Q: The target is a DUF2336 domain-containing protein from an Armatimonadota bacterium.

Target sequence: MAGRRHTPLDAETMAEVILAHCLEPEDGALAEMLREALLTDAAAAREAIQRPEVQVALALRISATAEPALAMTALLLRTLRQVDPVAAAAVVAECDVGALARTLSYVVDYSAQQVNLLARVYSCNPQVGQRIFARCGTLLKEFLAQSSFPYLDLPEDLIADVERWKERG

Starting binder: MKKRMSGMSEDQLRRYIDKAEELLPEKAEEIADAIKKDPDSEDLEDLIESFEKLAKMLAVLEEVLEKYE

Here is the predicted structure of the unmutated complex.
Amino acid sequence: MAGRRHTPLDAETMAEVILAHCLEPEDGALAEMLREALLTDAAAAREAIQRPEVQVALALRISATAEPALAMTALLLRTLRQVDPVAAAAVVAECDVGALARTLSYVVDYSAQQVNLLARVYSCNPQVGQRIFARCGTLLKEFLAQSSFPYLDLPEDLIADVERWKERG
Amino acid sequence: MKKRMSGMSEDQLRRYIDKAEELLPEKAEEIADAIKKDPDSEDLEDLIESFEKLAKMLAVLEEVLEKYE
Repeated sequence: MAGRRHTPLDAETMAEVILAHCLEPEDGALAEMLREALLTDAAAAREAIQRPEVQVALALRISATAEPALAMTALLLRTLRQVDPVAAAAVVAECDVGALARTLSYVVDYSAQQVNLLARVYSCNPQVGQRIFARCGTLLKEFLAQSSFPYLDLPEDLIADVERWKERG
Repeated sequence: MKKRMSGMSEDQLRRYIDKAEELLPEKAEEIADAIKKDPDSEDLEDLIESFEKLAKMLAVLEEVLEKYE
């Protein structure tokens, strides 16, 4: 009995795990458990996130983010990119740009979490990141322009867009 | 050769289909309201895109479900 190894998850089981996770309310512990599962069985995770229904579930989950969930959504984007950058770009391409821009713009207090989420979108798909940035309100852009975020690993395209915005005004 | 879907995956797909079918009329109402307020608004273009993406997502989910009959 002792010493038996568990078989790694297959892609179908991994897809079921992702589908189930994206239907549950946002929860930090569950978000970390999903990250660990995807990185532990990365081959199965890569196959799972190429499935069209899994990409739909992920795009809906990301698009539905809200202020209390920004850190968990950023963690999900970072994990997807680590597993399969091409699939991560495809998922982000299906996200609701307007909804994301509204959520990032209309928060009680701006913090590094908004910047981090935007940075993770840029990392996955710079074109989508630029569309969101263009649609964000002036207050978020001012926050980005007045602050330094060296610990967030900001993508060069985001830095360039902030600098261009600063030059305009 | 088709793969059988587990009961959990089929149930999850049906829940996503139900969610999309609930959201589409809500987005259609947002579009109608936006047209009344300002038919030239840039927000209208984003709302229409959001609706089209959701409709595409529903079609994807329905196609996947049909393959696992």

A: All structures and outcomes here are computed predictions, untested by experiment.

Q: How does binding shift, if at all, with the binder edits Y16→L and V64→A?

A: Predicted binding barely shifts, so neither is kept. Leucine loses tyrosine's hydrogen bond to the target's L19 backbone but still packs against L19, L23 and A57. Alanine, like valine, touches target E53.

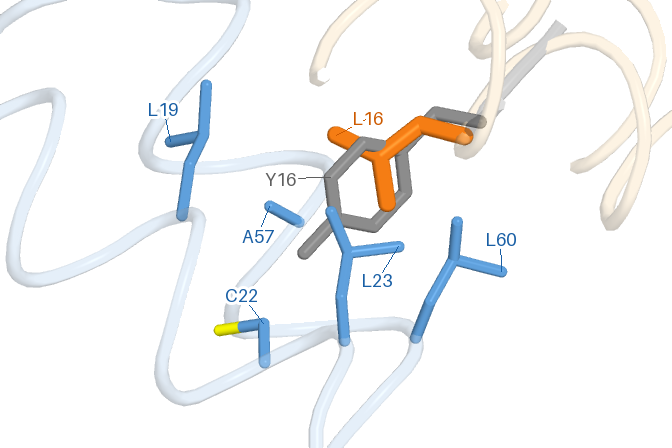
Y16→L beside target L19, L23 and A57, with the old side chain gray, the new orange and target residues blue. The close-ups each come from a single predicted structure, whose polar contacts are dashed; the text follows the consensus of the predictions, so the two can differ.

Q: Could M5→R and V60→T boost binding?

A: Yes, predicted binding improves, and both enter the running best. Methionine grazed target E12, while arginine finds no steady partner here. Threonine, shaped like valine but polar, keeps the packing against target P52 and V56. These contacts don't explain the gain.

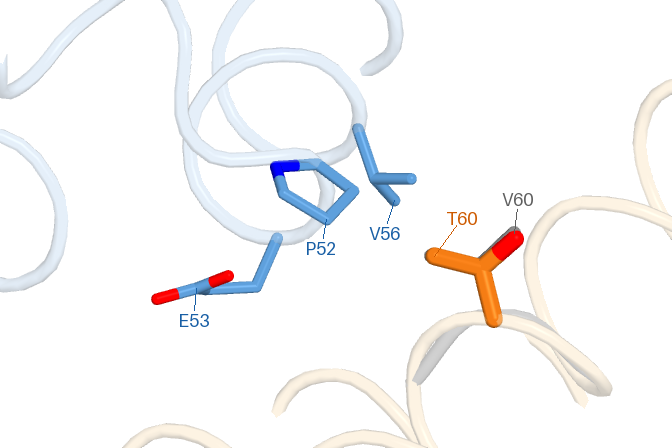
V60→T beside target P52, E53 and V56.

Q: Are M8→R and A20→V an improvement or a regression?

A: A predicted improvement, and both carry forward. Arginine only brushes target E16, as methionine did, and valine newly grazes target L60. Charge attraction or extra nonpolar contact might help, but neither edit is isolated.

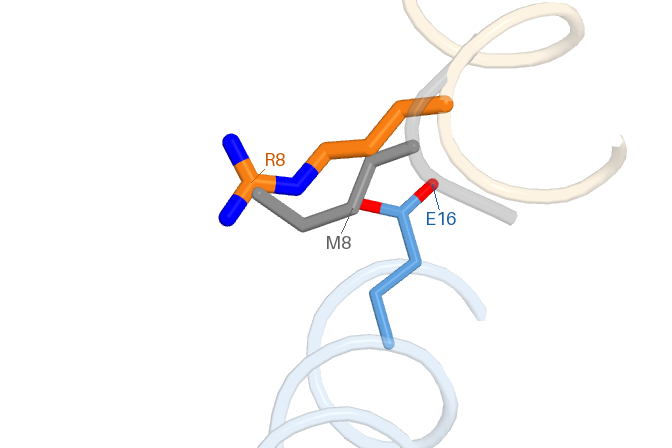
M8→R beside target E16.

Q: Describe the change in affinity from R15→K and E42→F.

A: Predicted affinity holds steady, so the running best stays. Lysine lies against target L23 as arginine did. Phenylalanine reaches target R135, where glutamate had no steady contact, without evident benefit.

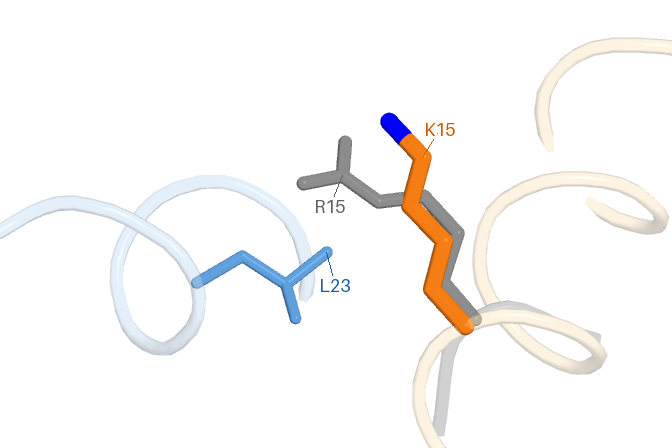
R15→K beside target L23.

Q: Suppose R15→K came with E42→D instead. Would the binder be poorer?

A: No, it is predicted to be about as good, and neither is kept. Lysine again meets target L23, and aspartate touches target R135 without a salt bridge. Position 42 seems tolerant of very different chemistry.

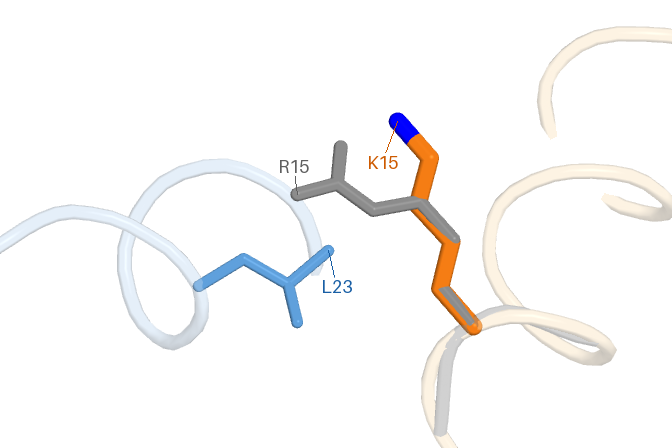
R15→K against target L23.

Q: Which way does binding move with E30→Q and D46→G?

A: Downward in the prediction, so both are dropped. On the binder's second helix, D46 formed salt bridges with target R131 and R135 and packed against R135; glycine hardly reaches it. Glutamine loses a faint contact with target R102. Removing the side chain at 46 is the likelier cause, especially as glycine tends to destabilize helices.

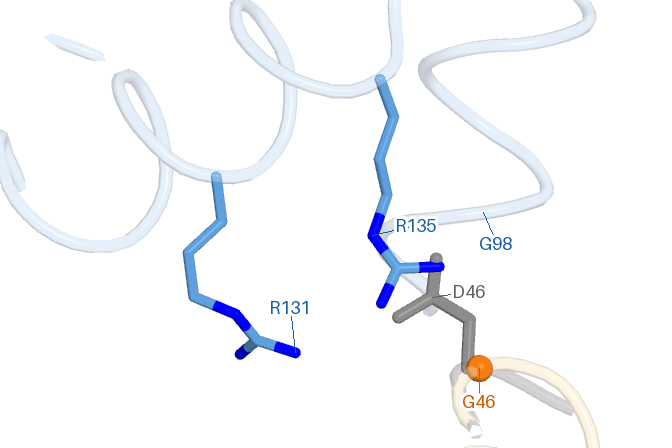
D46→G beside target G98, R131 and R135.

Q: Could S6→D and S9→I strengthen binding?

A: No, predicted binding stays level, and neither is adopted. Position 6, previously without a steady contact, now puts negative charge near target E12. Isoleucine trades serine's hydrogen bond to target E16 for packing, while binder R8 gains a salt bridge to that glutamate. Gains and losses may cancel.

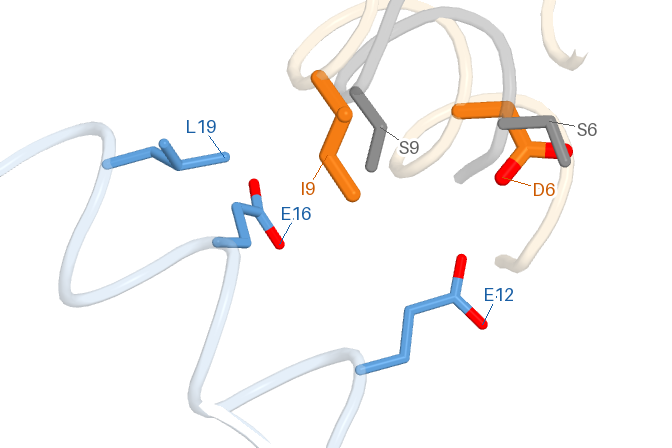
S6→D and S9→I near target E12, E16 and L19.

Q: Do Q12→L and Y16→T improve on the running best?

A: They are predicted to perform on par, so it stands. Leucine gives up glutamine's hydrogen bond to the target's E16 backbone and extends its packing from L19 to E16 and A20. Threonine only skims the target patch that tyrosine covered, a loss the leucine may offset.

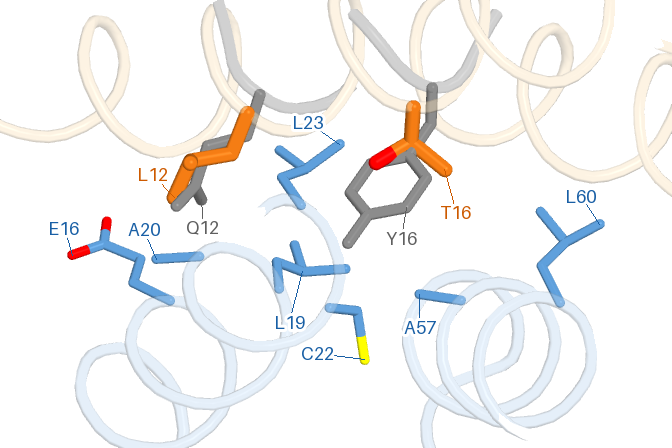
Q12→L and Y16→T near target E16, L19, A20 and L23.

Q: What happens to affinity with Y16→L and D46→E?

A: Predicted affinity is essentially unchanged, and both are set aside. Leucine retains target L23 and A57 but loses L19. Glutamate preserves the negative charge and both salt bridges to target R131 and R135, and also touches V97.

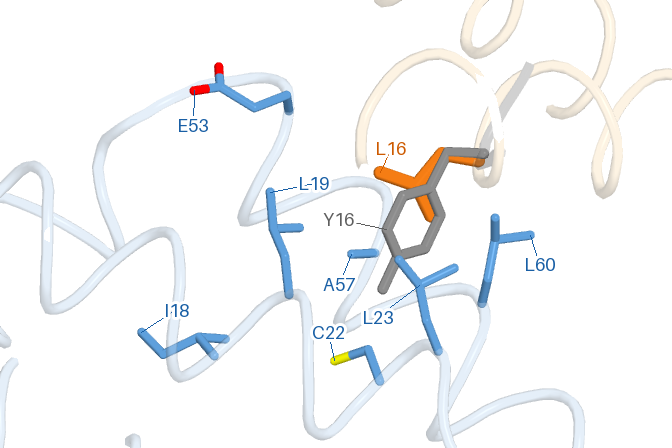
Y16→L near target L19, L23 and A57.

Q: Would R15→E and K53→R make a poorer binder?

A: No, a comparable one in the prediction, and neither is kept. Position 15 still packs against target L23 despite its reversed charge. At 53, lysine hydrogen-bonded to the target backbone at A93 and C95; arginine does so at E94 and C95, still near the positive R131. Salt bridges from binder K27 to target D96 and binder D46 to target R131 disappear.

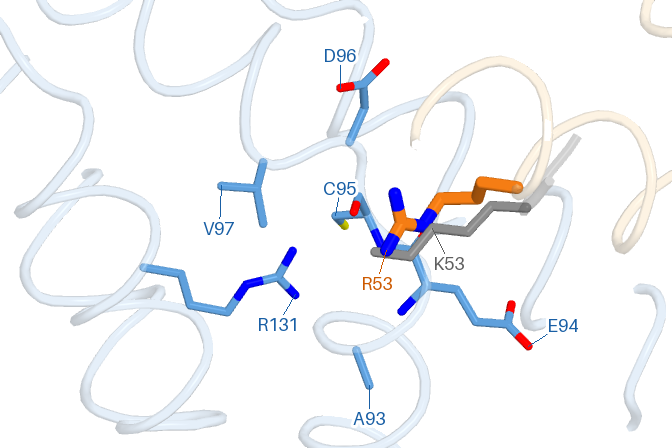
K53→R beside target A93, E94, C95, D96 and R131.

Q: Does binding shift with Q12→L and Y16→L?

A: Not appreciably in the prediction, so the running best remains. Both hydrogen bonds to the target backbone go. Binder L12 spreads over target E16, L19, A20 and L23, while binder L16 keeps only target A57. The two positions appear able to share this patch.

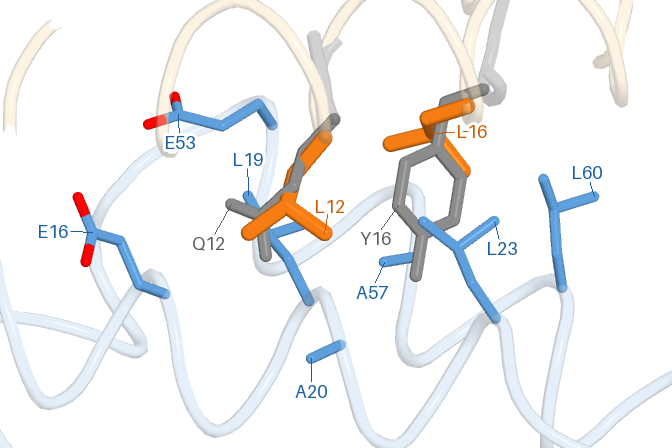
Q12→L and Y16→L near target L19, A20, L23 and A57.

Q: Could R15→K and V64→R raise affinity?

A: No, predicted affinity stays level, and neither carries forward. Lysine keeps the contact with target L23. Arginine adds a salt bridge to target E53, which valine merely touched, but sits near target R51, so repulsion may offset the attraction.

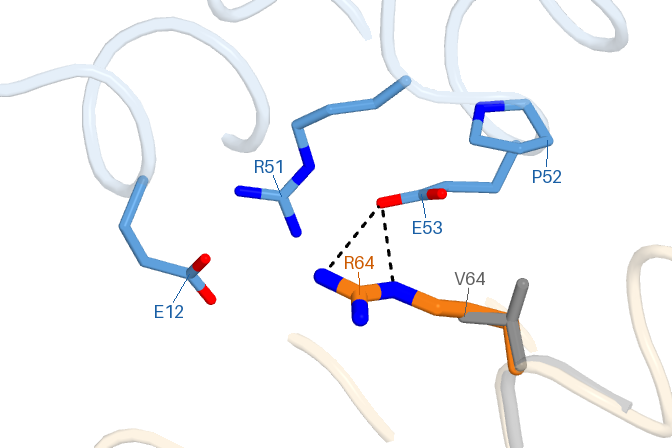
V64→R beside target R51, P52 and E53.

Q: Is pairing R15→K with Y16→L a step forward or back?

A: Neither, by prediction, and the running best holds. Lysine stays on target L23. Leucine keeps target L23 and A57 but loses L19, again suggesting that tyrosine's hydrogen bond is dispensable.

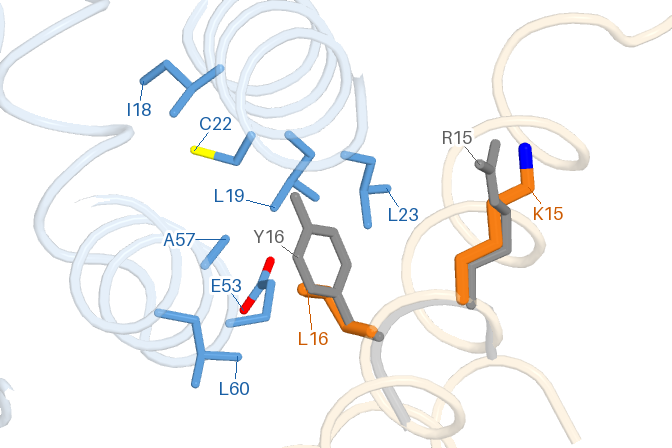
R15→K and Y16→L near target L19, L23 and A57.

Q: Describe how affinity responds to K53→N and M57→W.

A: Predicted affinity falls, and both are discarded. Asparagine replaces lysine's hydrogen bonds to the target's A93 and C95 backbone with one to E94. Methionine packed against target V56, L60 and E94; tryptophan packs against V56, A59 and L60 and hydrogen-bonds to the E94 backbone. The salt bridges from binder K27 to target D96 and binder D46 to target R131 vanish, as they did without penalty in round ten. The shorter residue at 53 or the bulky ring could be responsible.

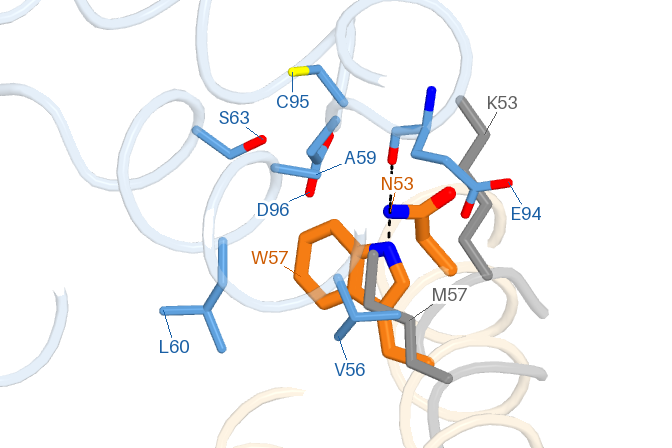
K53→N and M57→W near target V56, A59, L60, E94 and C95.

Q: Suppose R5→Q and M57→Y were present. Would binding weaken?

A: Yes, it is predicted to, so neither is kept. Glutamine loses the hydrogen bond that R5 makes to target T13 in the running best. Tyrosine keeps methionine's partners, adding target A59 and a hydrogen bond to the target's E94 backbone. Both aromatics at 57 accompany a decline despite new contacts, so a flexible chain may fit better.

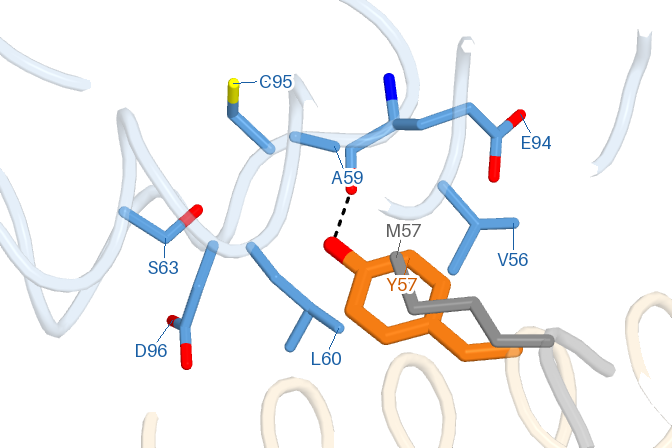
M57→Y beside target V56, A59, L60 and E94.

Q: How does binding shift with R5→Q and D46→L?

A: It stays about level in the prediction, and the running best is retained. Glutamine now keeps the hydrogen bond to target T13 and touches E16. Its tolerance here points toward M57→Y in the previous decline, without proving it. Leucine loses both of aspartate's salt bridges but packs against target V97, G98 and R135, while binder D43 forms a bridge to R135. Position 46 may therefore need substance more than charge.

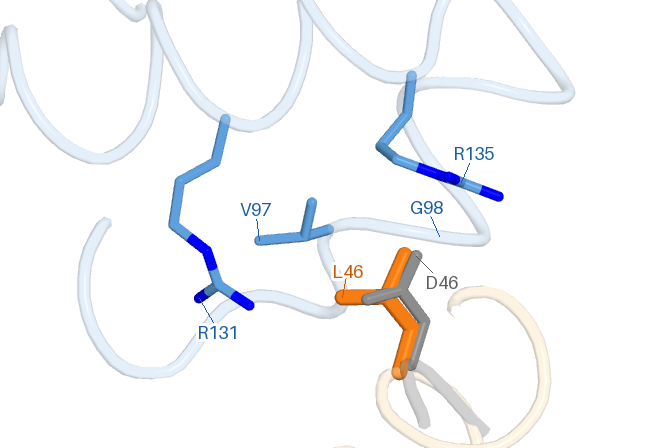
D46→L beside target V97, G98, R131 and R135.

Q: Which design is best overall?

A: The one from round three, carrying M5→R, M8→R, A20→V and V60→T. It is predicted to bind far better than the start, with a confidently modelled interface.

Final binder: MKKRRSGRSEDQLRRYIDKVEELLPEKAEEIADAIKKDPDSEDLEDLIESFEKLAKMLATLEEVLEKYE

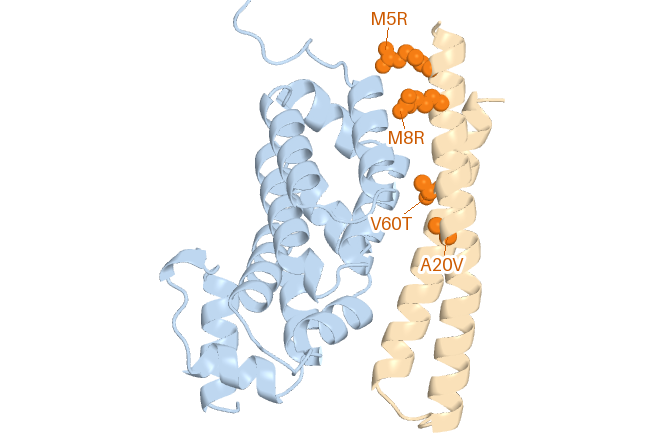
The final complex, with the target pale blue, the binder pale orange and changed side chains as orange spheres.

Q: What does this target want from a binder?

A: The predictions favor two helices combining nonpolar packing with polar contacts. On the first, binder positions 12, 15 and 16 cover the target's L19, L23 and A57 patch. Glutamine or leucine works at 12, a long chain of either charge at 15, and tyrosine or leucine at 16, or threonine alongside leucine at 12. Arginines at 5 and 8 and valine at 20 belong to the improving pairs, though their individual worth is unresolved.

On the second helix, the predictions favor methionine at 57 against target V56, L60 and E94, with binder T60 and L61 packing nearby. Position 53 suits lysine or arginine reaching the target backbone around C95. Position 46 suits aspartate, glutamate or leucine against target R135. Binder K27, E49 and K56 supply salt bridges to target D96, R131 and E94 respectively, but were never varied.

The choices to avoid are aromatics at 57, glycine at 46 and possibly asparagine at 53, although each was tried only alongside another edit. Extra contacts at 42 or 64 bring no predicted gain.